The target was Immunity protein 50 of polymorphic toxin system, from the Rhizobium/Agrobacterium group.

Target sequence: MVIDNFDDLPLAKCWEYRFVEELVVKRISPVGFLDIKMVLTKQVPASSERITVHFDQCVEFRPDRMFILSGLDLQIEPKRSAFFEEVRFRIFDRENDAFEFLCGGFIFEIANVP

Starting antibody Fv, numbered sequentially along each chain: VH: EVQLEQSGAELMKPGASVKISCKATGYTFTDSEMEWIKQRPGHSLEWIGEIDPKNGATYYNEKVKGKVTFTADASSNTAYMQLSSLTSEDSAVYYCARDYHGLAYWGQGTTLTVSS VL: DIELTQSPATLSVTPGDSVSLSCRASQSVQNYLHWYQQKSHESPRLLIKYANDLQSGIPSRFSGSGSGTDFTLSINSVETEDFGVYFCQQSGSSLVTFGGGTKLDIK

Here is the predicted structure of the unmutated complex.
């Protein structure tokens, strides 16, 4: 199942997936835009229940030292005052402030085992 | 501790302009949007818009477009809201508030009175 | 614009009562719904963020629930310092809007 828009975001049930198993940050342009991939699990050590989210056109990435070790509460919130027209969302951890960044869009890939 | 200190009460004539200041202390000024909110007597809160002080990007409620201008001065940690072409409808208390995962920190309010 | 409708407009209670205040959104705001208290001649005070997350320093007698379009602020055992006006606010769209408020009067 793929979720790529704000109105369908609750279908991802991202509040159930609190632990980062994988984080990939990739530079995609000379102006500093990034692609960020997170693989999130329900438990540590990793479980078979996981979701993958891809964030595109990301800027202002600010990870905290506790990002990997802490449970998180991933939030995706509209960004109204944006310098770049591509930027539409603020992404942050509500629980521990483990990270914050802005992005243009997101795609959740939900691969729960049948 | 986070504090937002607003400029004092203003008494203005119709047609004039006014600039309200909001000085921030206790956090990194450029890390959070500054929101502006209007409250007329007997009315609810009305969102005016916001400024991102990191880069000066703004977003205005359509209802106040052309009436309001936001600026921010990072060297003084101060956000400003200018209201132009004042009418009696602009008489209200104006608040600044720091957007930090909700409006957790508010200025004390600035009372604007527009009277002929 | 997303309209937030608060009910009741006024609620009179005795200290010790438990109350629930309603906020209904005209469209889904998901969990991007926040609650504020405003006392006479004071700035608003954030109570609950993201529907159910209690703000630091707010007493545990306050709680929030709901998602989508229907939200509730609950106050368990109202105290005399709780009187004032309560506002809901949404941030789940390109605009920020506030509800009309519920006045909580102490009998």
């Amino acid at each position: 199942m793929v979720i790529d828009n704000f109105d369908d975001l609750p279908l991802a049930k991202c509040w159930e997936y609190r632990f980062v198993e994988e984080l990939v940050v990739k530079r995609i342009s000379p102006v500093g835009f990034l692609d960020i991939k997170m693989v999130l699990t329900k438990q540590v050590p990793a479980s078979s229940e996981r979701i993958t989210v891809h964030f595109d056109q990301c800027v202002e990435f600010r990870p905290d030292r506790m990002f990997i070790l802490s449970g998180l509460d991933l939030q995706i919130e509209p960004k109204r005052s944006a310098f770049f027209e591509e930027v539409r969302f603020r992404i942050f951890d509500r629980e521990n402030d483990a990270f914050e960044f802005l992005c243009g869009g997101f795609i959740f890939e939900i691969a729960n085992v049948p | 501790e986070v504090q937002l200190e607003q400029s004092g009460a203003e008494l203005m004539k119709p047609g004039a302009s006014v600039k309200i200041s909001c000085k921030a202390t206790g956090y990194t000024f450029t890390d959070s949007e500054m929101e502006w909110i209007k409250q007329r007597p007997g009315h609810s809160l009305e969102w005016i818009g916001e400024i991102d002080p990191k880069n000066g990007a703004t977003y205005y409620n359509e209802k106040v477009k052309g009436k309001v201008t936001f600026t921010a001065d990072a060297s003084s940690n101060t956000a400003y809201m200018q209201l132009s072409s004042l009418t009696s409808e602009d008489s209200a208390v104006y608040y600044c508030a720091r957007d930090y995962h909700g409006l957790a920190y508010w200025g004390q309010g600035t009372t604007l009175t527009v009277s002929s | 614009d997303i309209e937030l409708t608060q009910s009741p407009a006024t609620l009179s209670v005795t200290p010790g009562d438990s109350v629930s205040l309603s906020c209904r959104a005209s469209q889904s705001v998901q969990n991007y719904l926040h609650w504020y208290q405003q006392k006479s001649h004071e700035s608003p005070r954030l109570l609950i963020k993201y529907a159910n997350d209690l703000q630091s320093g707010i007493p545990s007698r306050f709680s929030g629930s709901g998602s989508g379009t229907d939200f509730t602020l609950s106050i368990n055992s109202v105290e005399t310092e709780d009187f004032g006006v309560y506002f809901c606010q949404q941030s789940g769209s390109s605009l920020v809007t506030f509800g009309g408020g519920t006045k909580l009067d102490i009998k």

All structures and binding effects described here were computed, and none was measured.

## Variant 1: light-chain 93 and 94

The light-chain swaps p.Ser93Met/p.Ser94Gly replaced two CDR-L3 serines that grazed target Pro78 and Arg80, respectively. The pair was predicted to destabilize the complex severely, so the starting design remained the baseline. No reliable pose emerged to show whether added bulk or a looser backbone was responsible.

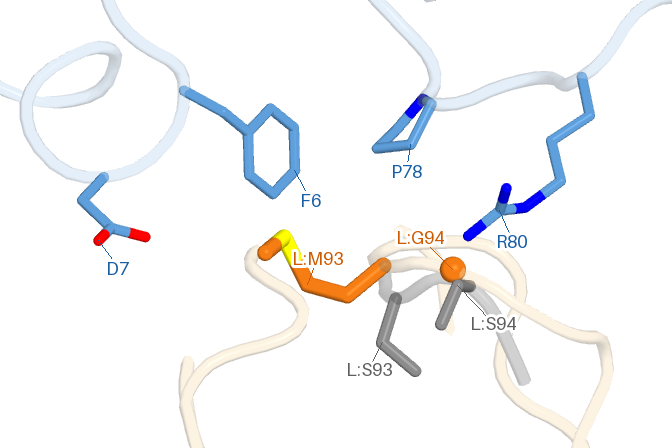
Light-chain p.Ser93Met/p.Ser94Gly, with old side chains in gray, new ones in orange, and target Phe6, Asp7, Pro78 and Arg80 in blue. Throughout, dashed lines are the polar contacts of just the one model drawn; the discussion ignores those that don't recur across predictions.

## Variant 2: heavy-chain 57 and light-chain 50

Heavy-chain p.Ala57Leu came with light-chain p.Tyr50Trp. The alanine had rested against target Ala82 and Phe83, and the tyrosine against target Phe92 and Arg94. The predicted effect was strongly negative, and both were dropped. The binding geometry was uncertain, but either larger side chain may have crowded an existing contact.

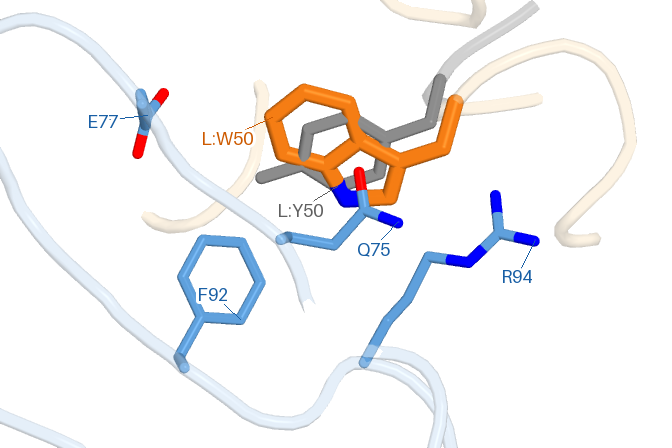
Light-chain p.Tyr50Trp with target Gln75, Glu77, Phe92 and Arg94.

## Variant 3: light-chain 91

Light-chain p.Ser91Thr added a methyl group to a serine that hydrogen-bonded to target Glu77. The predicted effect was neutral, and the baseline stood. Threonine only skimmed target Glu77, Pro78 and Arg80, while light-chain Asp53 lost its salt bridge to target Arg94. The contacts did not explain why these losses were tolerated.

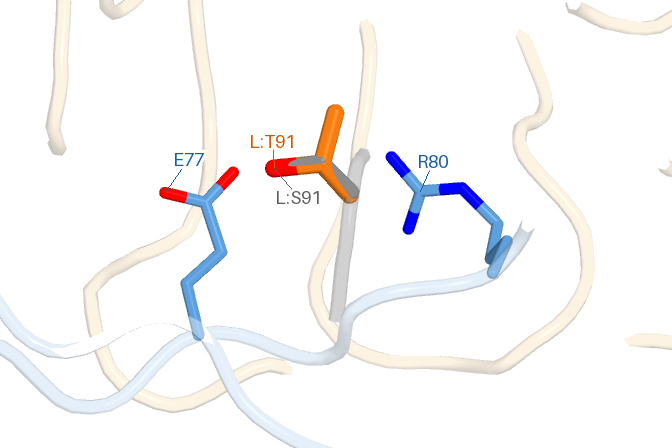
Light-chain p.Ser91Thr with target Glu77 and Arg80.

## Variant 4: heavy-chain 51

Heavy-chain p.Ile51Thr put a smaller, polar residue at a CDR-H2 position with no lasting target contact. Predicted stability was essentially unchanged, and the swap was set aside. Threonine also stayed clear of the target, which probably explained the indifference, although the light-chain Asp53 salt bridge disappeared again.

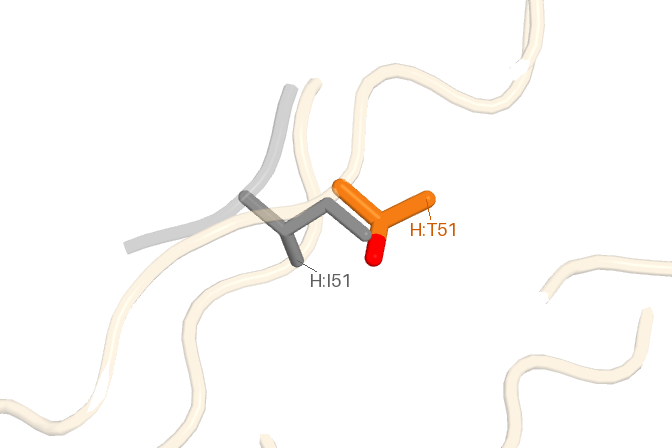
Heavy-chain p.Ile51Thr, with no target residue near enough to draw.

## Variant 5: light-chain 94

With light-chain p.Ser94Arg, a long cationic side chain replaced the serine that brushed target Arg80. It was predicted neither to stabilize nor to destabilize the complex, and was not kept. The arginine lay against target Arg80 and hydrogen-bonded to its backbone, while heavy-chain Glu35 gained a salt bridge to the same residue. Repulsion between the two arginines may have offset these gains.

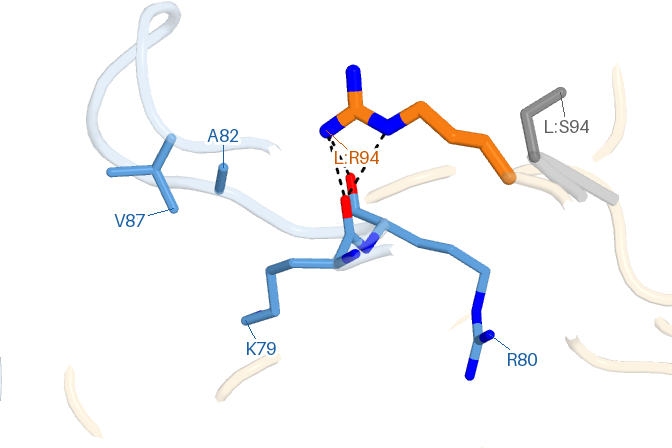
Light-chain p.Ser94Arg with target Lys79, Arg80, Ala82 and Val87.

## Variant 6: heavy-chain 31 and 52

Heavy-chain p.Asp31Tyr/p.Asp52Asn removed two negative charges. The first had formed a salt bridge with target Arg62, and the second had sat near the like-charged target Glu60. This variant was predicted to destabilize the complex and was discarded. Losing the bridge may have outweighed any relief from repulsion, but there was no dependable structure to check.

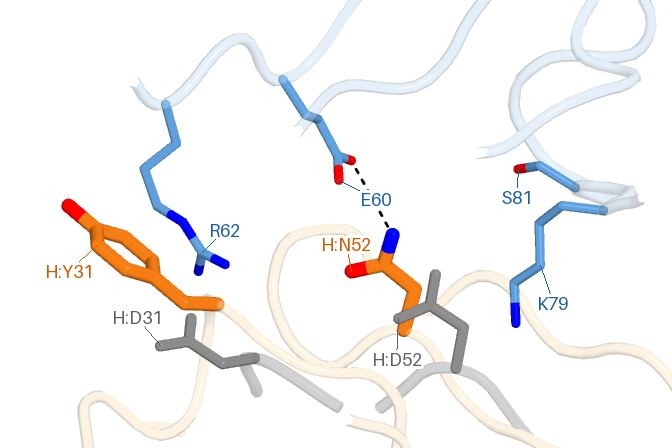
Heavy-chain p.Asp31Tyr/p.Asp52Asn with target Glu60, Arg62, Lys79 and Ser81.

## Variant 7: heavy-chain 33 and 55

Heavy-chain p.Glu33Ile/p.Asn55Asp altered a glutamate paired with target Lys79 and an asparagine lying against target Phe83. A strongly negative predicted effect left the baseline in place. The antibody could not be positioned with confidence. Isoleucine could not keep the salt bridge, and aspartate added charge near target Glu60, so either swap might have contributed.

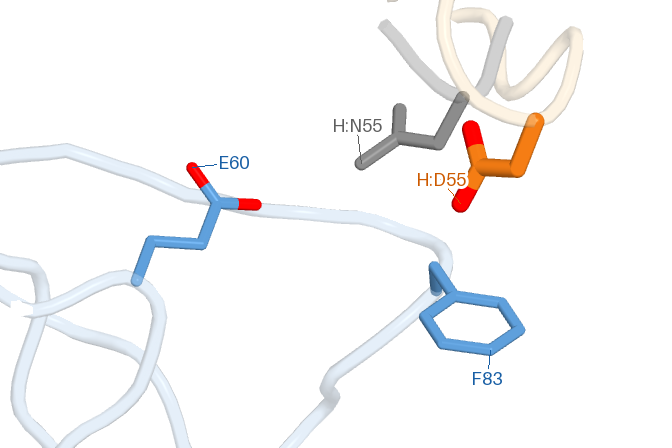
Heavy-chain p.Asn55Asp with target Glu60 and Phe83.

## Variant 8: heavy-chain 35

Heavy-chain p.Glu35Gly removed a side chain that made no consistent target contact. The predicted effect was negligible, and glutamate stayed. Glycine made no contact either, suggesting that this position contributed little. Light-chain Asp53 once more let go of target Arg94, so that salt bridge appeared dispensable.

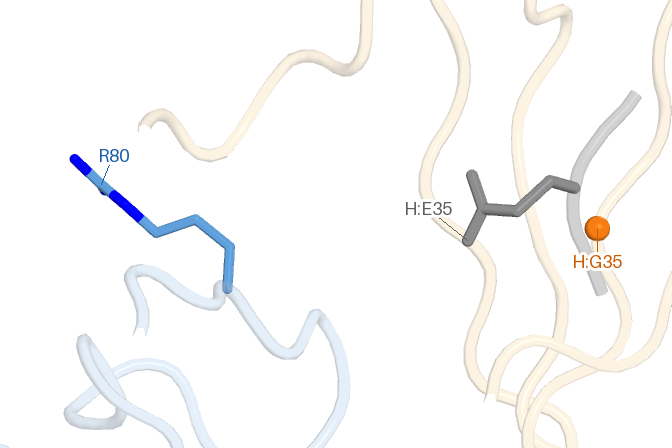
Heavy-chain p.Glu35Gly with target Arg80.

## Variant 9: light-chain 94

Light-chain p.Ser94Leu placed a branched hydrocarbon where serine had just reached target Arg80. The swap was predicted to stabilize the complex, and this variant became the baseline.

Leucine nestled against target Pro78, Lys79, Arg80 and Arg88. Light-chain Tyr32 gained a hydrogen bond to target Gln75 and light-chain Tyr50 met target Glu77, although heavy-chain His101 left target Phe92. Lysine and arginine carry their charges on long hydrocarbon stems, and leucine probably covered these and the proline ring without the repulsion that arginine brought to this position.

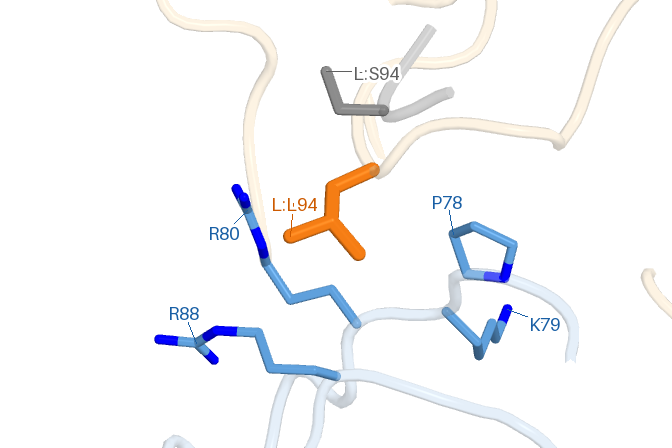
Light-chain p.Ser94Leu with target Pro78, Lys79, Arg80 and Arg88.

## Variant 10: light-chain 93

Light-chain p.Ser93Gly stripped the side chain from a serine in glancing contact with target Pro78. The predicted effect was negative, so serine was retained. Glycine lightly touched target Arg80. Despite some new contacts elsewhere, the baseline's salt bridges from heavy-chain Glu50 and Asp99 to target Lys79 were lost, as was the bond from light-chain Tyr32 to target Gln75. A more flexible loop may have unsettled its surroundings.

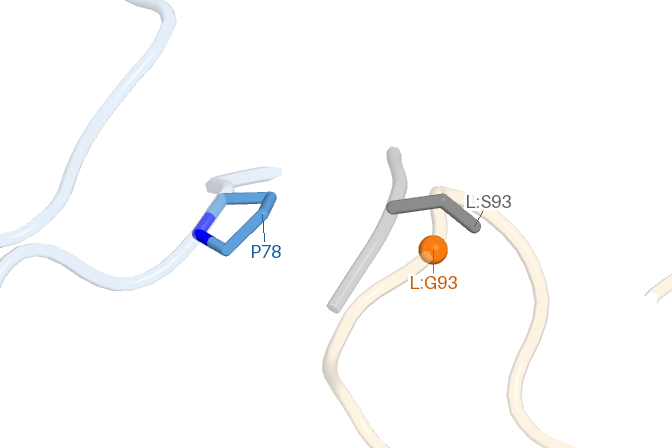
Light-chain p.Ser93Gly with target Pro78.

## Variant 11: light-chain 30

Light-chain p.Gln30Ser shortened a CDR-L1 residue that leaned on target Phe6 and Pro10 and hydrogen-bonded to the Phe6 backbone. It was predicted to destabilize the complex and was dropped. Serine still touched target Phe6, but was apparently too short to keep the hydrogen bond or reach Pro10.

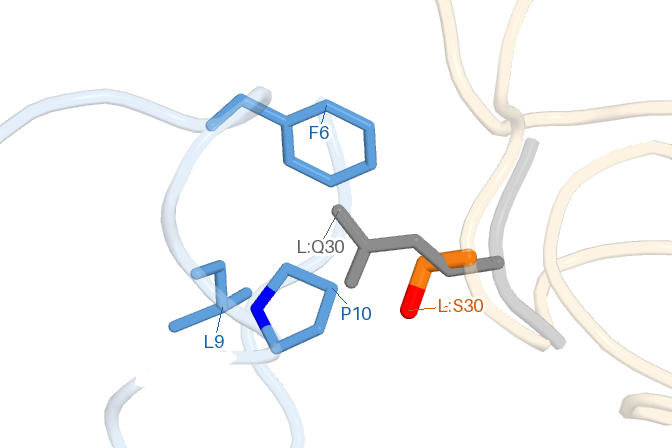
Light-chain p.Gln30Ser with target Phe6, Leu9 and Pro10.

## Variant 12: light-chain 30 and 53

Light-chain p.Gln30Tyr/p.Asp53Tyr replaced that same glutamine and an aspartate that by now scarcely met target Arg94. Together they had a negative predicted effect, and neither was kept.

Light-chain Tyr30 lay against target Pro10 and Trp15, and light-chain Tyr53 against target Arg94, but the antibody shifted. Heavy-chain Glu33 gained a salt bridge to target Arg90, while heavy-chain Glu50 and Asp99 lost theirs to target Lys79. Accommodating the rings may have cost more than their contacts returned.

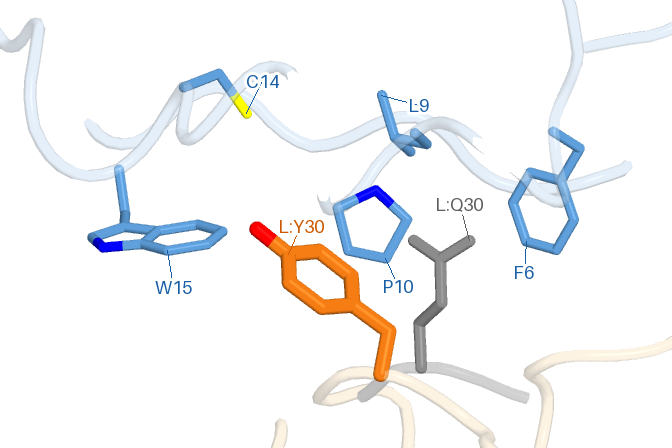
Light-chain p.Gln30Tyr with target Phe6, Leu9, Pro10 and Trp15.

## Variant 13: heavy-chain 50 and light-chain 30

Heavy-chain p.Glu50Tyr accompanied light-chain p.Gln30Tyr, replacing partners of target Lys79 and Phe6, respectively. Predicted stability stayed about level, and the baseline held.

Heavy-chain Tyr50 hydrogen-bonded to the backbone of target Arg80, and light-chain Tyr30 spread over target Phe6, Leu9, Pro10 and Trp15. This wider hydrophobic contact may have balanced the lost polar bonds, which included that of light-chain Asn31 to target Gln75.

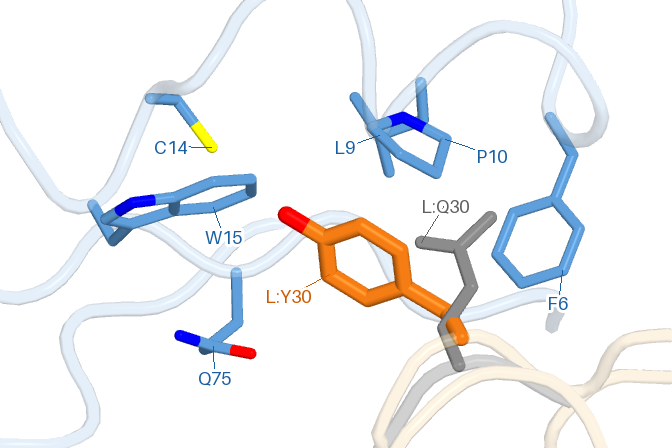
Light-chain p.Gln30Tyr with target Phe6, Leu9, Pro10, Trp15 and Gln75.

## Variant 14: light-chain 92

Light-chain p.Gly92Arg introduced a large side chain where glycine had grazed target Phe6 and Pro78. The swap was predicted to destabilize the complex greatly and was rejected. No trustworthy pose resulted, but a bulky, charged group probably had little room between those hydrophobic rings.

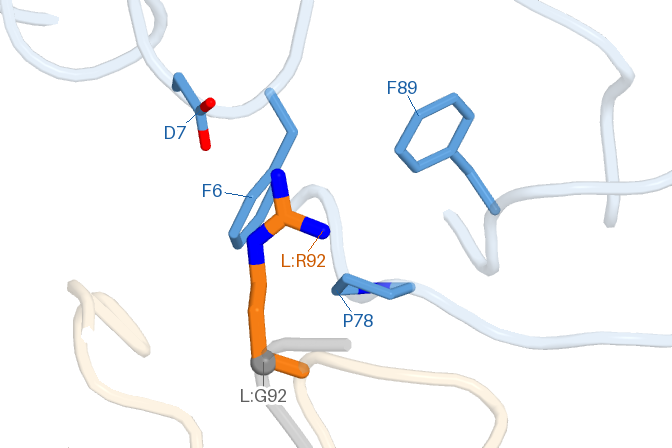
Light-chain p.Gly92Arg laid onto the baseline's pose, with target Phe6, Asp7, Pro78 and Phe89.

## Variant 15: light-chain 93

Light-chain p.Ser93Val exchanged the serine at the edge of target Pro78 for a branched, nonpolar residue. The predicted effect was sharply negative, and serine stayed. The new contacts could not be established. Since glycine had also fared poorly, the loop may have depended on serine's hydroxyl or backbone preferences as well as its small size.

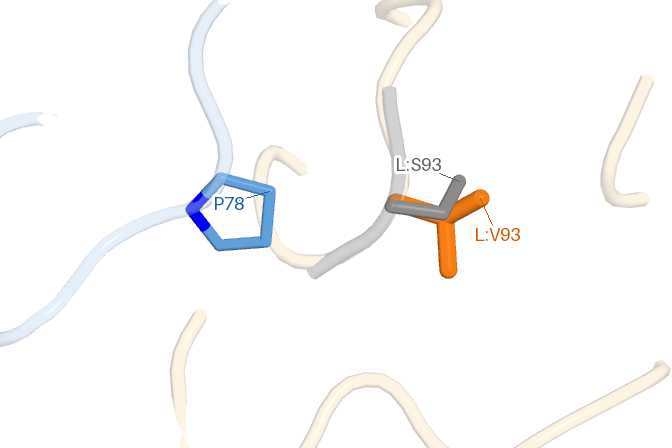
Light-chain p.Ser93Val with target Pro78.

## Variant 16: light-chain 32 and 91

Light-chain p.Tyr32Phe/p.Ser91Thr combined two conservative swaps. The tyrosine had covered target Phe6, Gln75, Ile76 and Glu77, hydrogen-bonding to Gln75 and the Ile76 backbone, while the serine had bonded to Glu77. The predicted effect was positive, and both joined light-chain Leu94 in the baseline.

Phenylalanine gave up the hydrogen bonds but kept the ring contacts and added target Pro78. Threonine preserved the bond to target Glu77, although light-chain Tyr50 lost its hold on that residue. The less polar ring may have settled more snugly along the target strand. The threonine swap had been neutral alone, but on an earlier baseline, so neither swap could take sole credit.

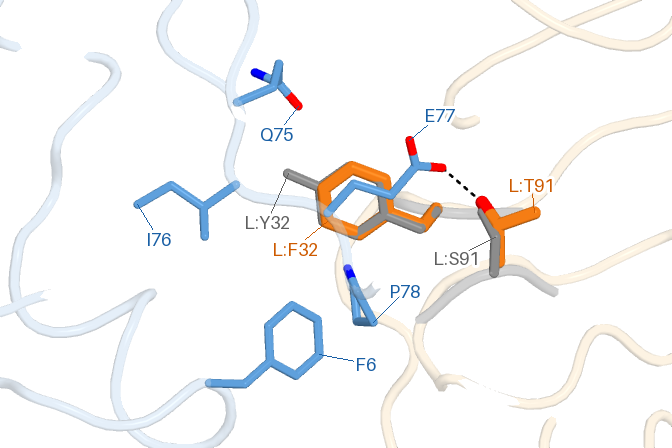
Light-chain p.Tyr32Phe/p.Ser91Thr with target Phe6, Gln75, Ile76, Glu77 and Pro78.

## Variant 17: light-chain 92

Light-chain p.Gly92Pro put a rigid ring in place of the glycine bordering target Phe6 and Pro78. It was predicted to destabilize the complex severely, and glycine was retained. Proline pressed against target Phe6, but light-chain Leu94 lost target Pro78, heavy-chain Asp99 lost target Lys79, and heavy-chain Ala57 lost target Phe83. Its restricted backbone probably distorted the loop, with effects reaching both chains.

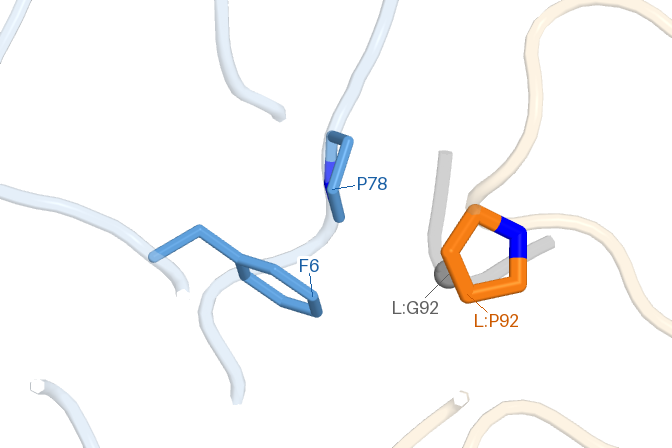
Light-chain p.Gly92Pro with target Phe6 and Pro78.

## Variant 18: heavy-chain 59

Heavy-chain p.Tyr59Leu replaced a CDR-H2 tyrosine that lay against target Arg80 and hydrogen-bonded to it. This swap was predicted to stabilize the complex and was carried forward. Leucine lost the hydrogen bond but touched target Ser81 and Ala82 as well as Arg80. Its branched shape may have followed this loop more closely than a flat ring could.

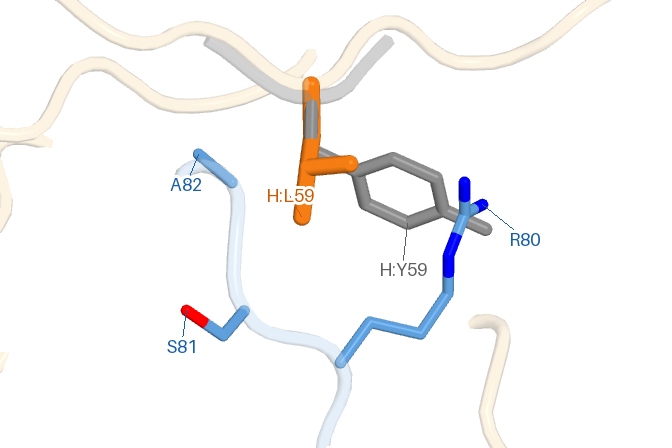
Heavy-chain p.Tyr59Leu with target Arg80, Ser81 and Ala82.

## The resulting design

Variant 18 was the best overall, combining light-chain p.Tyr32Phe/p.Ser91Thr/p.Ser94Leu with heavy-chain p.Tyr59Leu. Relative to the starting design, the predicted effect was strongly positive, and the interface was modelled with confidence.

Final sequence: VH: EVQLEQSGAELMKPGASVKISCKATGYTFTDSEMEWIKQRPGHSLEWIGEIDPKNGATLYNEKVKGKVTFTADASSNTAYMQLSSLTSEDSAVYYCARDYHGLAYWGQGTTLTVSS VL: DIELTQSPATLSVTPGDSVSLSCRASQSVQNFLHWYQQKSHESPRLLIKYANDLQSGIPSRFSGSGSGTDFTLSINSVETEDFGVYFCQQTGSLLVTFGGGTKLDIK

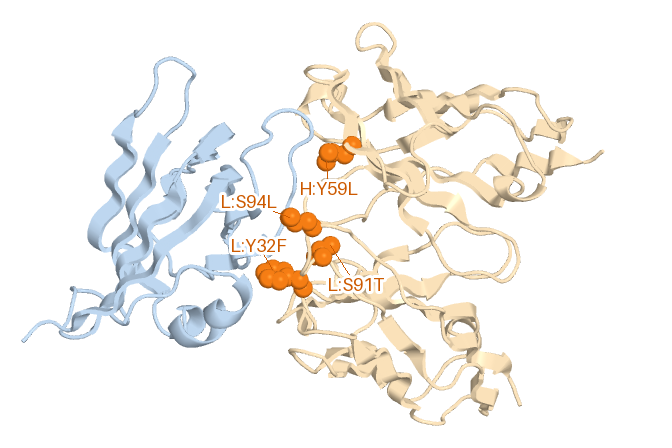
The whole final complex, with the target in pale blue, the antibody in pale orange and the changed side chains as orange spheres.

## What the predictions favored

The predictions favored close nonpolar contact along the target stretch from Gln75 to Phe83, despite its many charges. Leucine suited light-chain 94 and heavy-chain 59, both against target Arg80. Phenylalanine at light-chain 32 was favored together with threonine at light-chain 91, whose hydroxyl engaged target Glu77.

Polar partners completed the modelled interface. Heavy-chain Glu50 and Asp99 paired with target Lys79, heavy-chain Lys54 with target Glu60, and light-chain Asn31 with target Gln75. Light-chain 30 appeared to need enough length to span target Phe6 and Pro10, as glutamine did. Light-chain Tyr50 covered target Phe92 and Arg94, while heavy-chain Asn55 and Ala57 rested on target Phe83.

The clearest thing to avoid was replacing light-chain Gly92 or Ser93, where every swap tried was predicted to destabilize the complex although both residues hardly touched the target. With less certainty, because the swaps came in pairs, the predictions also disfavored enlarging heavy-chain Ala57 and light-chain Tyr50, or removing the acidic side chains at heavy-chain 31 and 33.